A lone tryptophan sat in the binding site of the target, a DUF768 domain-containing protein from Pseudomonadota. Across it lay a 72-residue minibinder, whose interface came mainly from two helices and the loop between them. All structures and binding effects described here were computed, and none was measured.

Target sequence: MTQEDPEKKGRSLELILDAWDTALADGEDPEVIASVAIYAAVADMVDRYGEEAVADFCATLPDRVRNGEFTLRANEP

Starting binder: SSRLSGLTPEQLEQIARFVRENRPEIKEKALEFLELLDESGNFDANDPVVIRAAALFVAALYVLAYRERLLQ

Each mutant was made from the incumbent, the best design so far, and compared with it. All changes were to the binder.

## Mutant 1: R67H

Binder R67, late in the second helix, formed a salt bridge with target E31. The predicted binding outlook for R67H was negative, and the starting design stayed. Histidine still touched E31 but lost the bridge, probably because it is shorter and mostly uncharged.

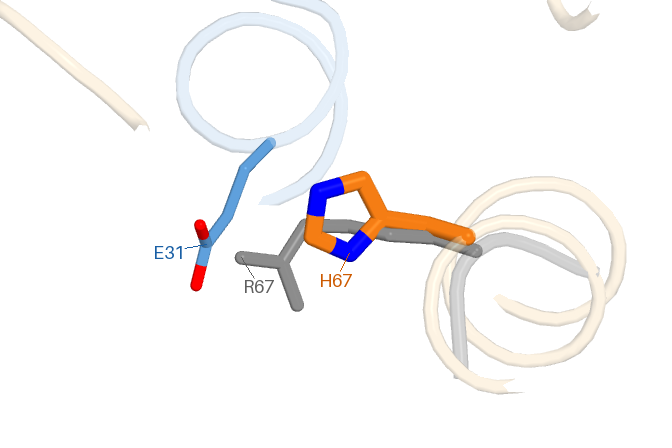
R67H beside target E31, with the old side chain gray, the new one orange and target residues blue. The close-ups each come from a single predicted structure, whose polar contacts are dashed; only those that persist from model to model count as bonds in the text.

## Mutant 2: R23Y

Binder R23, in the first helix, made salt bridges with target E14, D18 and D21, hydrogen-bonded to the E14 backbone and lay against L17. R23Y probably left the binder holding less tightly, by the prediction, and was dropped. Tyrosine kept only the L17 contact, suggesting that this acidic patch needed a positive partner.

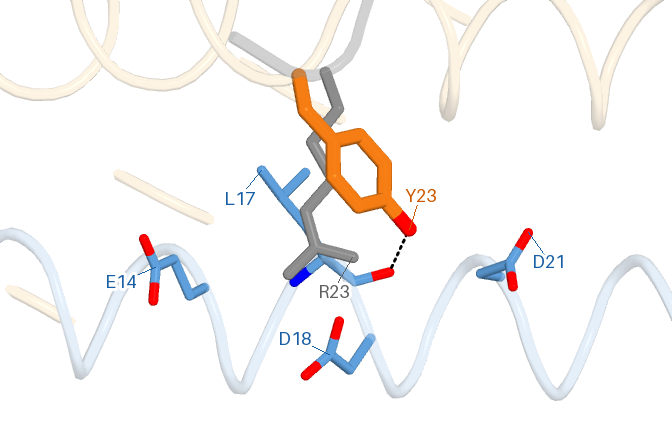
R23Y with target E14, L17, D18 and D21.

## Mutant 3: N46M, A55T, L61Y, Y62A

In the binder's connecting loop, N46 hydrogen-bonded to target K9. In its second helix, A55 touched target I16, L61 touched target F70, and Y62 met target F70 and L72. Together the changes seemed to hurt modelled binding and were discarded.

M46 touched target E4 and K9 without the hydrogen bond, and A62 lost F70. T55 added target L13 and L17, and Y61 added target V65. The losses may have outweighed the extra packing, but no single change could be blamed.

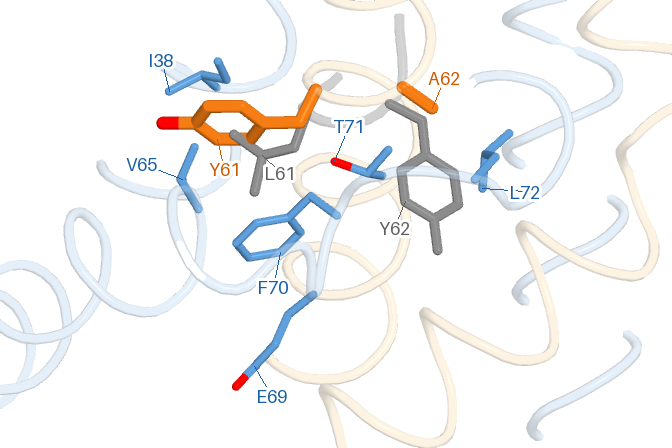
Y62A and L61Y near target V65, F70 and L72.

## Mutant 4: N46D, Y62V

Binder N46 again began with its hydrogen bond to target K9, and binder Y62 against target F70 and L72. The computed outlook was strongly positive, and this pair became the incumbent.

D46 formed a salt bridge with K9 and touched target E4. V62 kept both hydrophobic partners, while binder K29 gained a hydrogen bond to the target E69 backbone. Charge pairing, a closer fit against the target loop, or both could explain the gain.

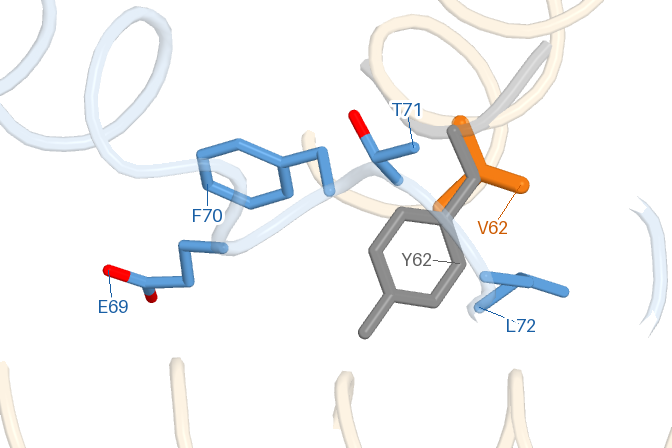
Y62V with target E69, F70, T71 and L72.

## Mutant 5: A59T

Binder A59, midway along the second helix, rested on the target tryptophan, W20. A59T was predicted to leave the binder holding more tightly and was carried forward. Threonine touched the same ring, and its extra bulk perhaps filled the space there better.

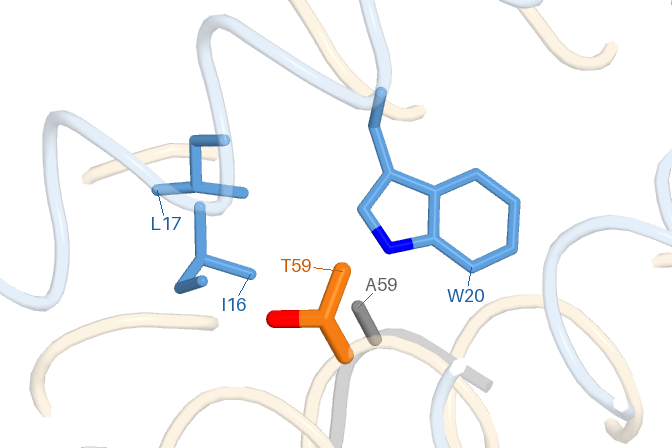
A59T with target I16, L17 and W20.

## Mutant 6: L12Q

Binder L12, early in the first helix, leaned on target P30. L12Q seemed to hurt predicted binding and was not kept. Glutamine still reached P30, but a polar amide was presumably a poorer match for proline's nonpolar ring.

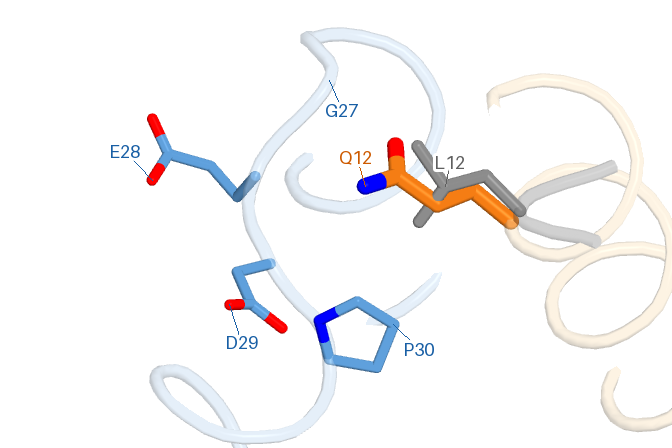
L12Q near target G27, E28, D29 and P30.

## Mutant 7: N22H, K27F, A53I, L56F

In the first helix, N22 touched target L72, while K27 paired with target E14 and lay along L13 and L17. In the second, A53 met target A41 and M45, and L56 met target I16, A37 and A41. The modelled outlook was strongly negative, so the incumbent stood.

H22 added a hydrogen bond to the target R73 backbone, I53 kept its partners, and F56 lost A41. F27 could not form the E14 salt bridge, and binder R23 lost its bridge to target D21. Lost charge pairing and crowding were both plausible causes.

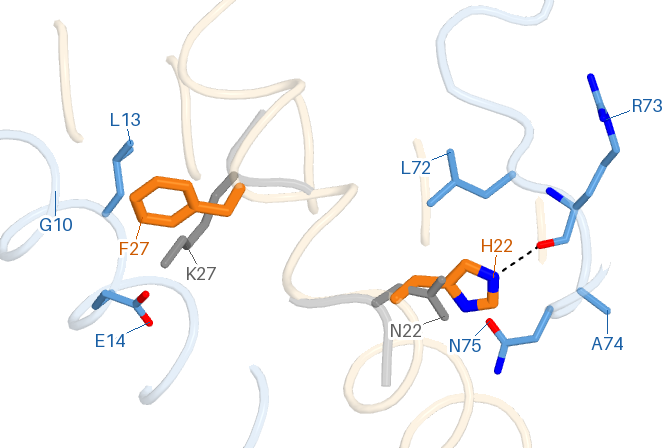
K27F and N22H with target L13, E14, L72 and R73.

## Mutant 8: R23W

Binder R23 still bridged target E14, D18 and D21 and touched L17. By the computation, R23W probably left the binder holding far less tightly, and it was rejected. Tryptophan covered E14, L17 and D18 and hydrogen-bonded to E14, but apparently this could not replace the salt bridges.

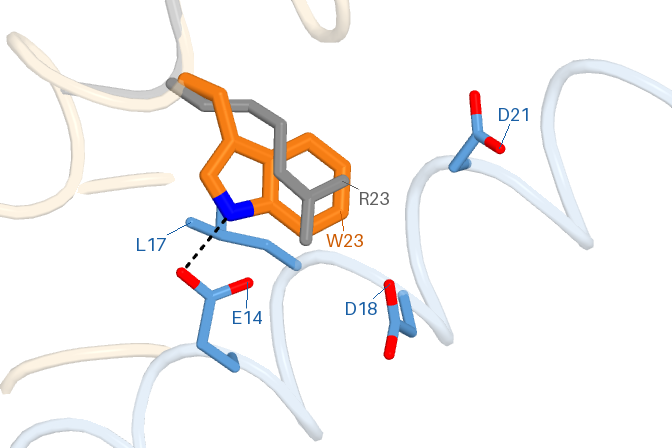
R23W among target E14, L17, D18 and D21.

## Mutant 9: N42Y, A65D

Binder N42, in the connecting loop, touched target A53, while binder A65, in the second helix, only grazed target F70 and T71. The pair seemed not to matter for predicted binding and was not adopted. Y42 hydrogen-bonded to target D56, and D65 to T71. These bonds may only have repaid the cost of displacing water.

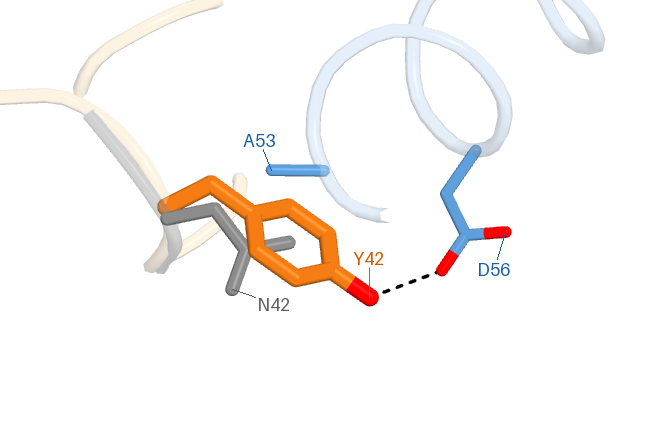
N42Y with target A53 and D56.

## Mutant 10: D44E

Binder D44, in the same loop, brushed target Y49. The computed outlook for D44E was neutral, and the incumbent remained. E44 hydrogen-bonded to Y49 through its own backbone, which presumably did not need a longer side chain. The bridge from binder D46 to target K9 disappeared without evident net cost.

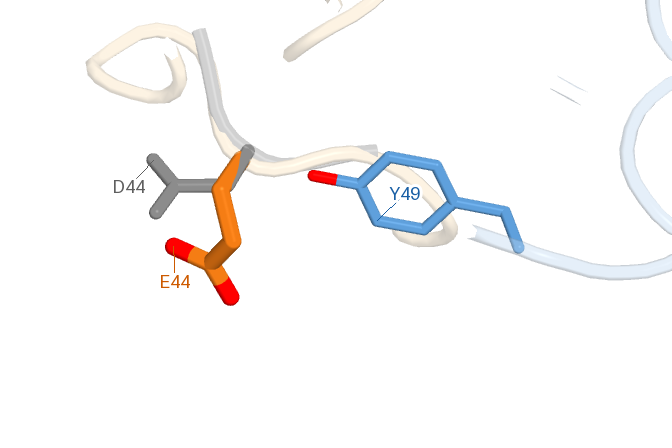
D44E beside target Y49.

## Mutant 11: N22H, L37F

In the first helix, N22 touched target L72 and L37 touched target F57. The mutant was expected to bind less tightly and was set aside. H22 kept L72 and F37 added target M45, but binder F33 lost target R64. The larger ring at position 37 may have disturbed nearby packing, though the histidine could also have been responsible.

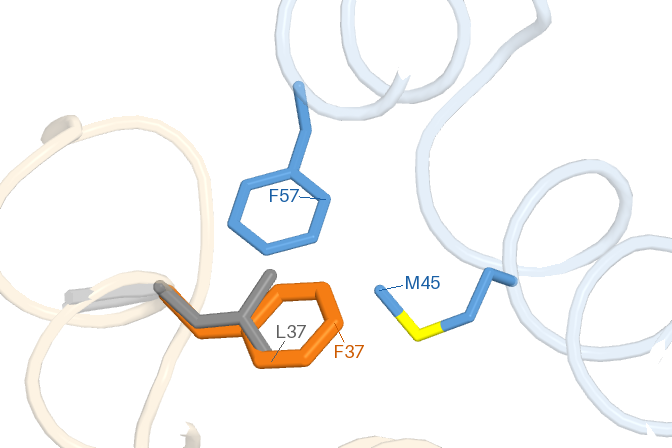
L37F with target M45 and F57.

## Mutant 12: N42D

Binder N42 lay against target A53. N42D seemed to make no difference to modelled binding and was not retained. Aspartate kept the same contact, which, alongside the earlier tyrosine, suggested a tolerant position.

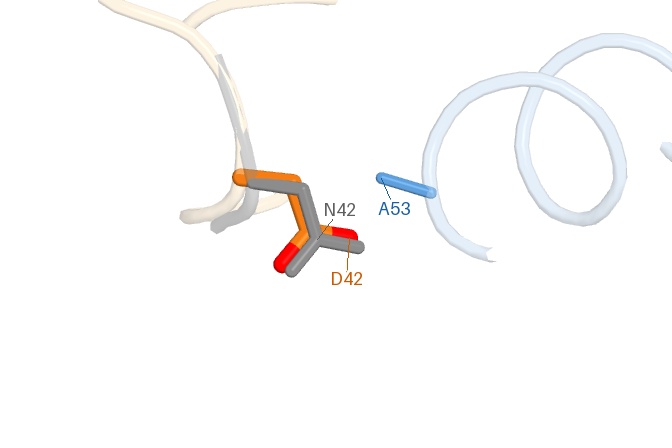
N42D beside target A53.

## Mutant 13: K29L, T59A

Binder K29, in the first helix, hydrogen-bonded to the target E69 backbone and touched L72, while binder T59 sat on target W20. The predicted outlook was negative, and both residues stayed. L29 touched target F70 instead and lost the hydrogen bond, while A59 still met W20. Undoing the helpful threonine probably contributed, leaving the cost of K29L uncertain.

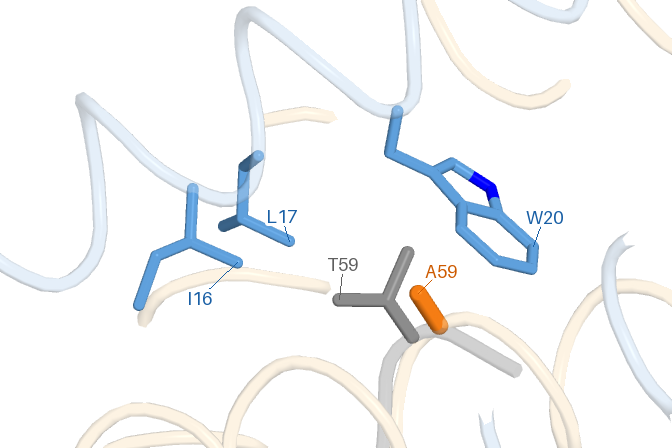
T59A with target I16, L17 and W20.

## Mutant 14: L37M, A55G, L56Q, A65D

Binder L37 touched target F57, A55 met target L13 and I16, L56 met target I16, A37 and A41, and A65 skimmed target F70 and T71. The set probably tightened binding, according to the prediction, and became the incumbent.

M37 added target M45, while G55 nearly lost contact. Q56 kept A37 and hydrogen-bonded to target W20, and D65 bonded to T71. Glutamine can accept a hydrogen bond from the tryptophan's ring NH, a plausible benefit that was never isolated. A65D had already appeared in a neutral pair.

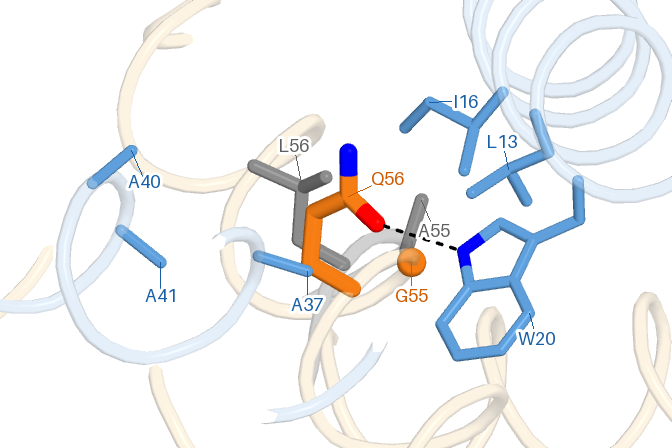
L56Q and A55G near target L13, I16, W20, A37 and A41.

## Mutant 15: F18S, V62F

Binder F18, in the first helix, lay on target L72 and N75, and binder V62 on target F70 and L72. The changes seemed to hurt computed binding and were dropped. S18 made no lasting contact, F62 lost F70, and binder K29 let go of target E69 and L72. Either change could have loosened the fit around this target loop.

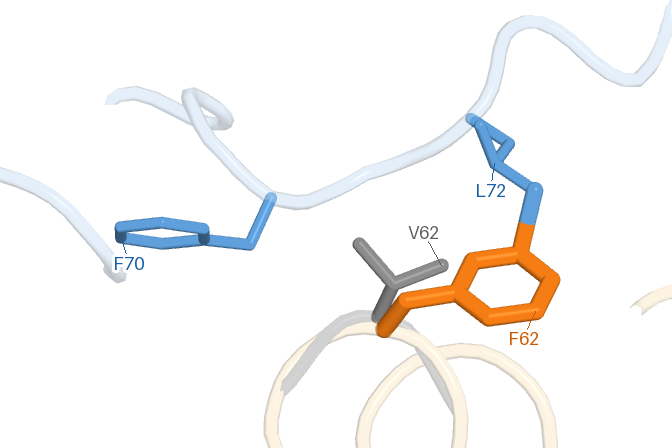
V62F with target F70 and L72.

## Mutant 16: R23W, D46N

Binder R23 bridged the target's acidic patch and bonded to the E14 and L17 backbones, while binder D46 paired with target K9. The modelled outlook was negative, and the incumbent held. W23 merely rested on target L17, D18 and D21, and N46 made a hydrogen bond to K9. Lost salt bridges were the likely cause, even though binder R20 gained one with D21.

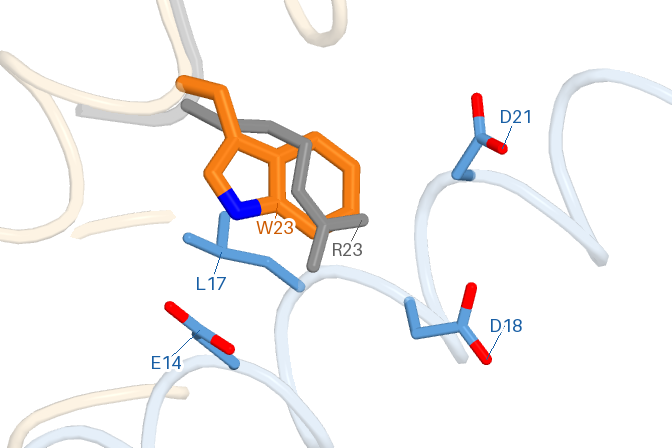
R23W against target E14, L17, D18 and D21.

## Mutant 17: D47N

Binder D47, in the connecting loop, formed a salt bridge with target R48 and a hydrogen bond with Y49. D47N was predicted to leave the binder holding about as tightly and was not taken up. Asparagine hardly reached either partner, so the contacts did not explain the unchanged result.

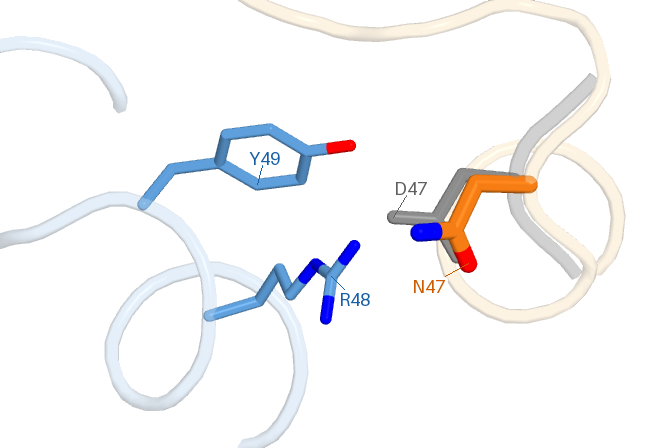
D47N with target R48 and Y49.

## The resulting design

The best design was mutant 14, carrying L37M, N46D, A55G, L56Q, A59T, Y62V and A65D. It was predicted to bind far better than the starting design, with a confidently modelled interface.

Final binder: SSRLSGLTPEQLEQIARFVRENRPEIKEKALEFLELMDESGNFDADDPVVIRAAGQFVTALVVLDYRERLLQ

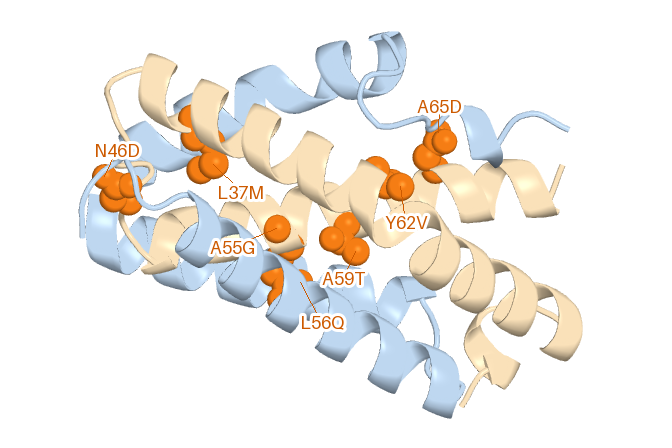
The final complex, with the target pale blue, the binder pale orange and side chains that differ from the start as orange spheres.

## What the target wanted

The predictions favored positive side chains facing the target's acids. The clearest cases were binder R23 against target E14, D18 and D21, and binder R67 against target E31. Binder K27 against target E14 fitted the pattern, but was only changed in company.

Over target W20, they favored threonine rather than alanine at binder position 59, and over target P30, leucine rather than glutamine at position 12. Binder D46 and V62 were favored as a pair, and M37, G55, Q56 and D65 as a set. Binder F18 and V62 held the target's L72 region, while binder F33, F43 and F57 supplied broad hydrophobic contact but were never varied.

The predictions argued against replacing those arginines with aromatic rings, and every mutant that introduced a phenylalanine fared worse, though always alongside other changes. Binder loop positions 42, 44 and 47 tolerated what was tried without gaining from it, and extra contacts alone were no reliable sign of better predicted binding.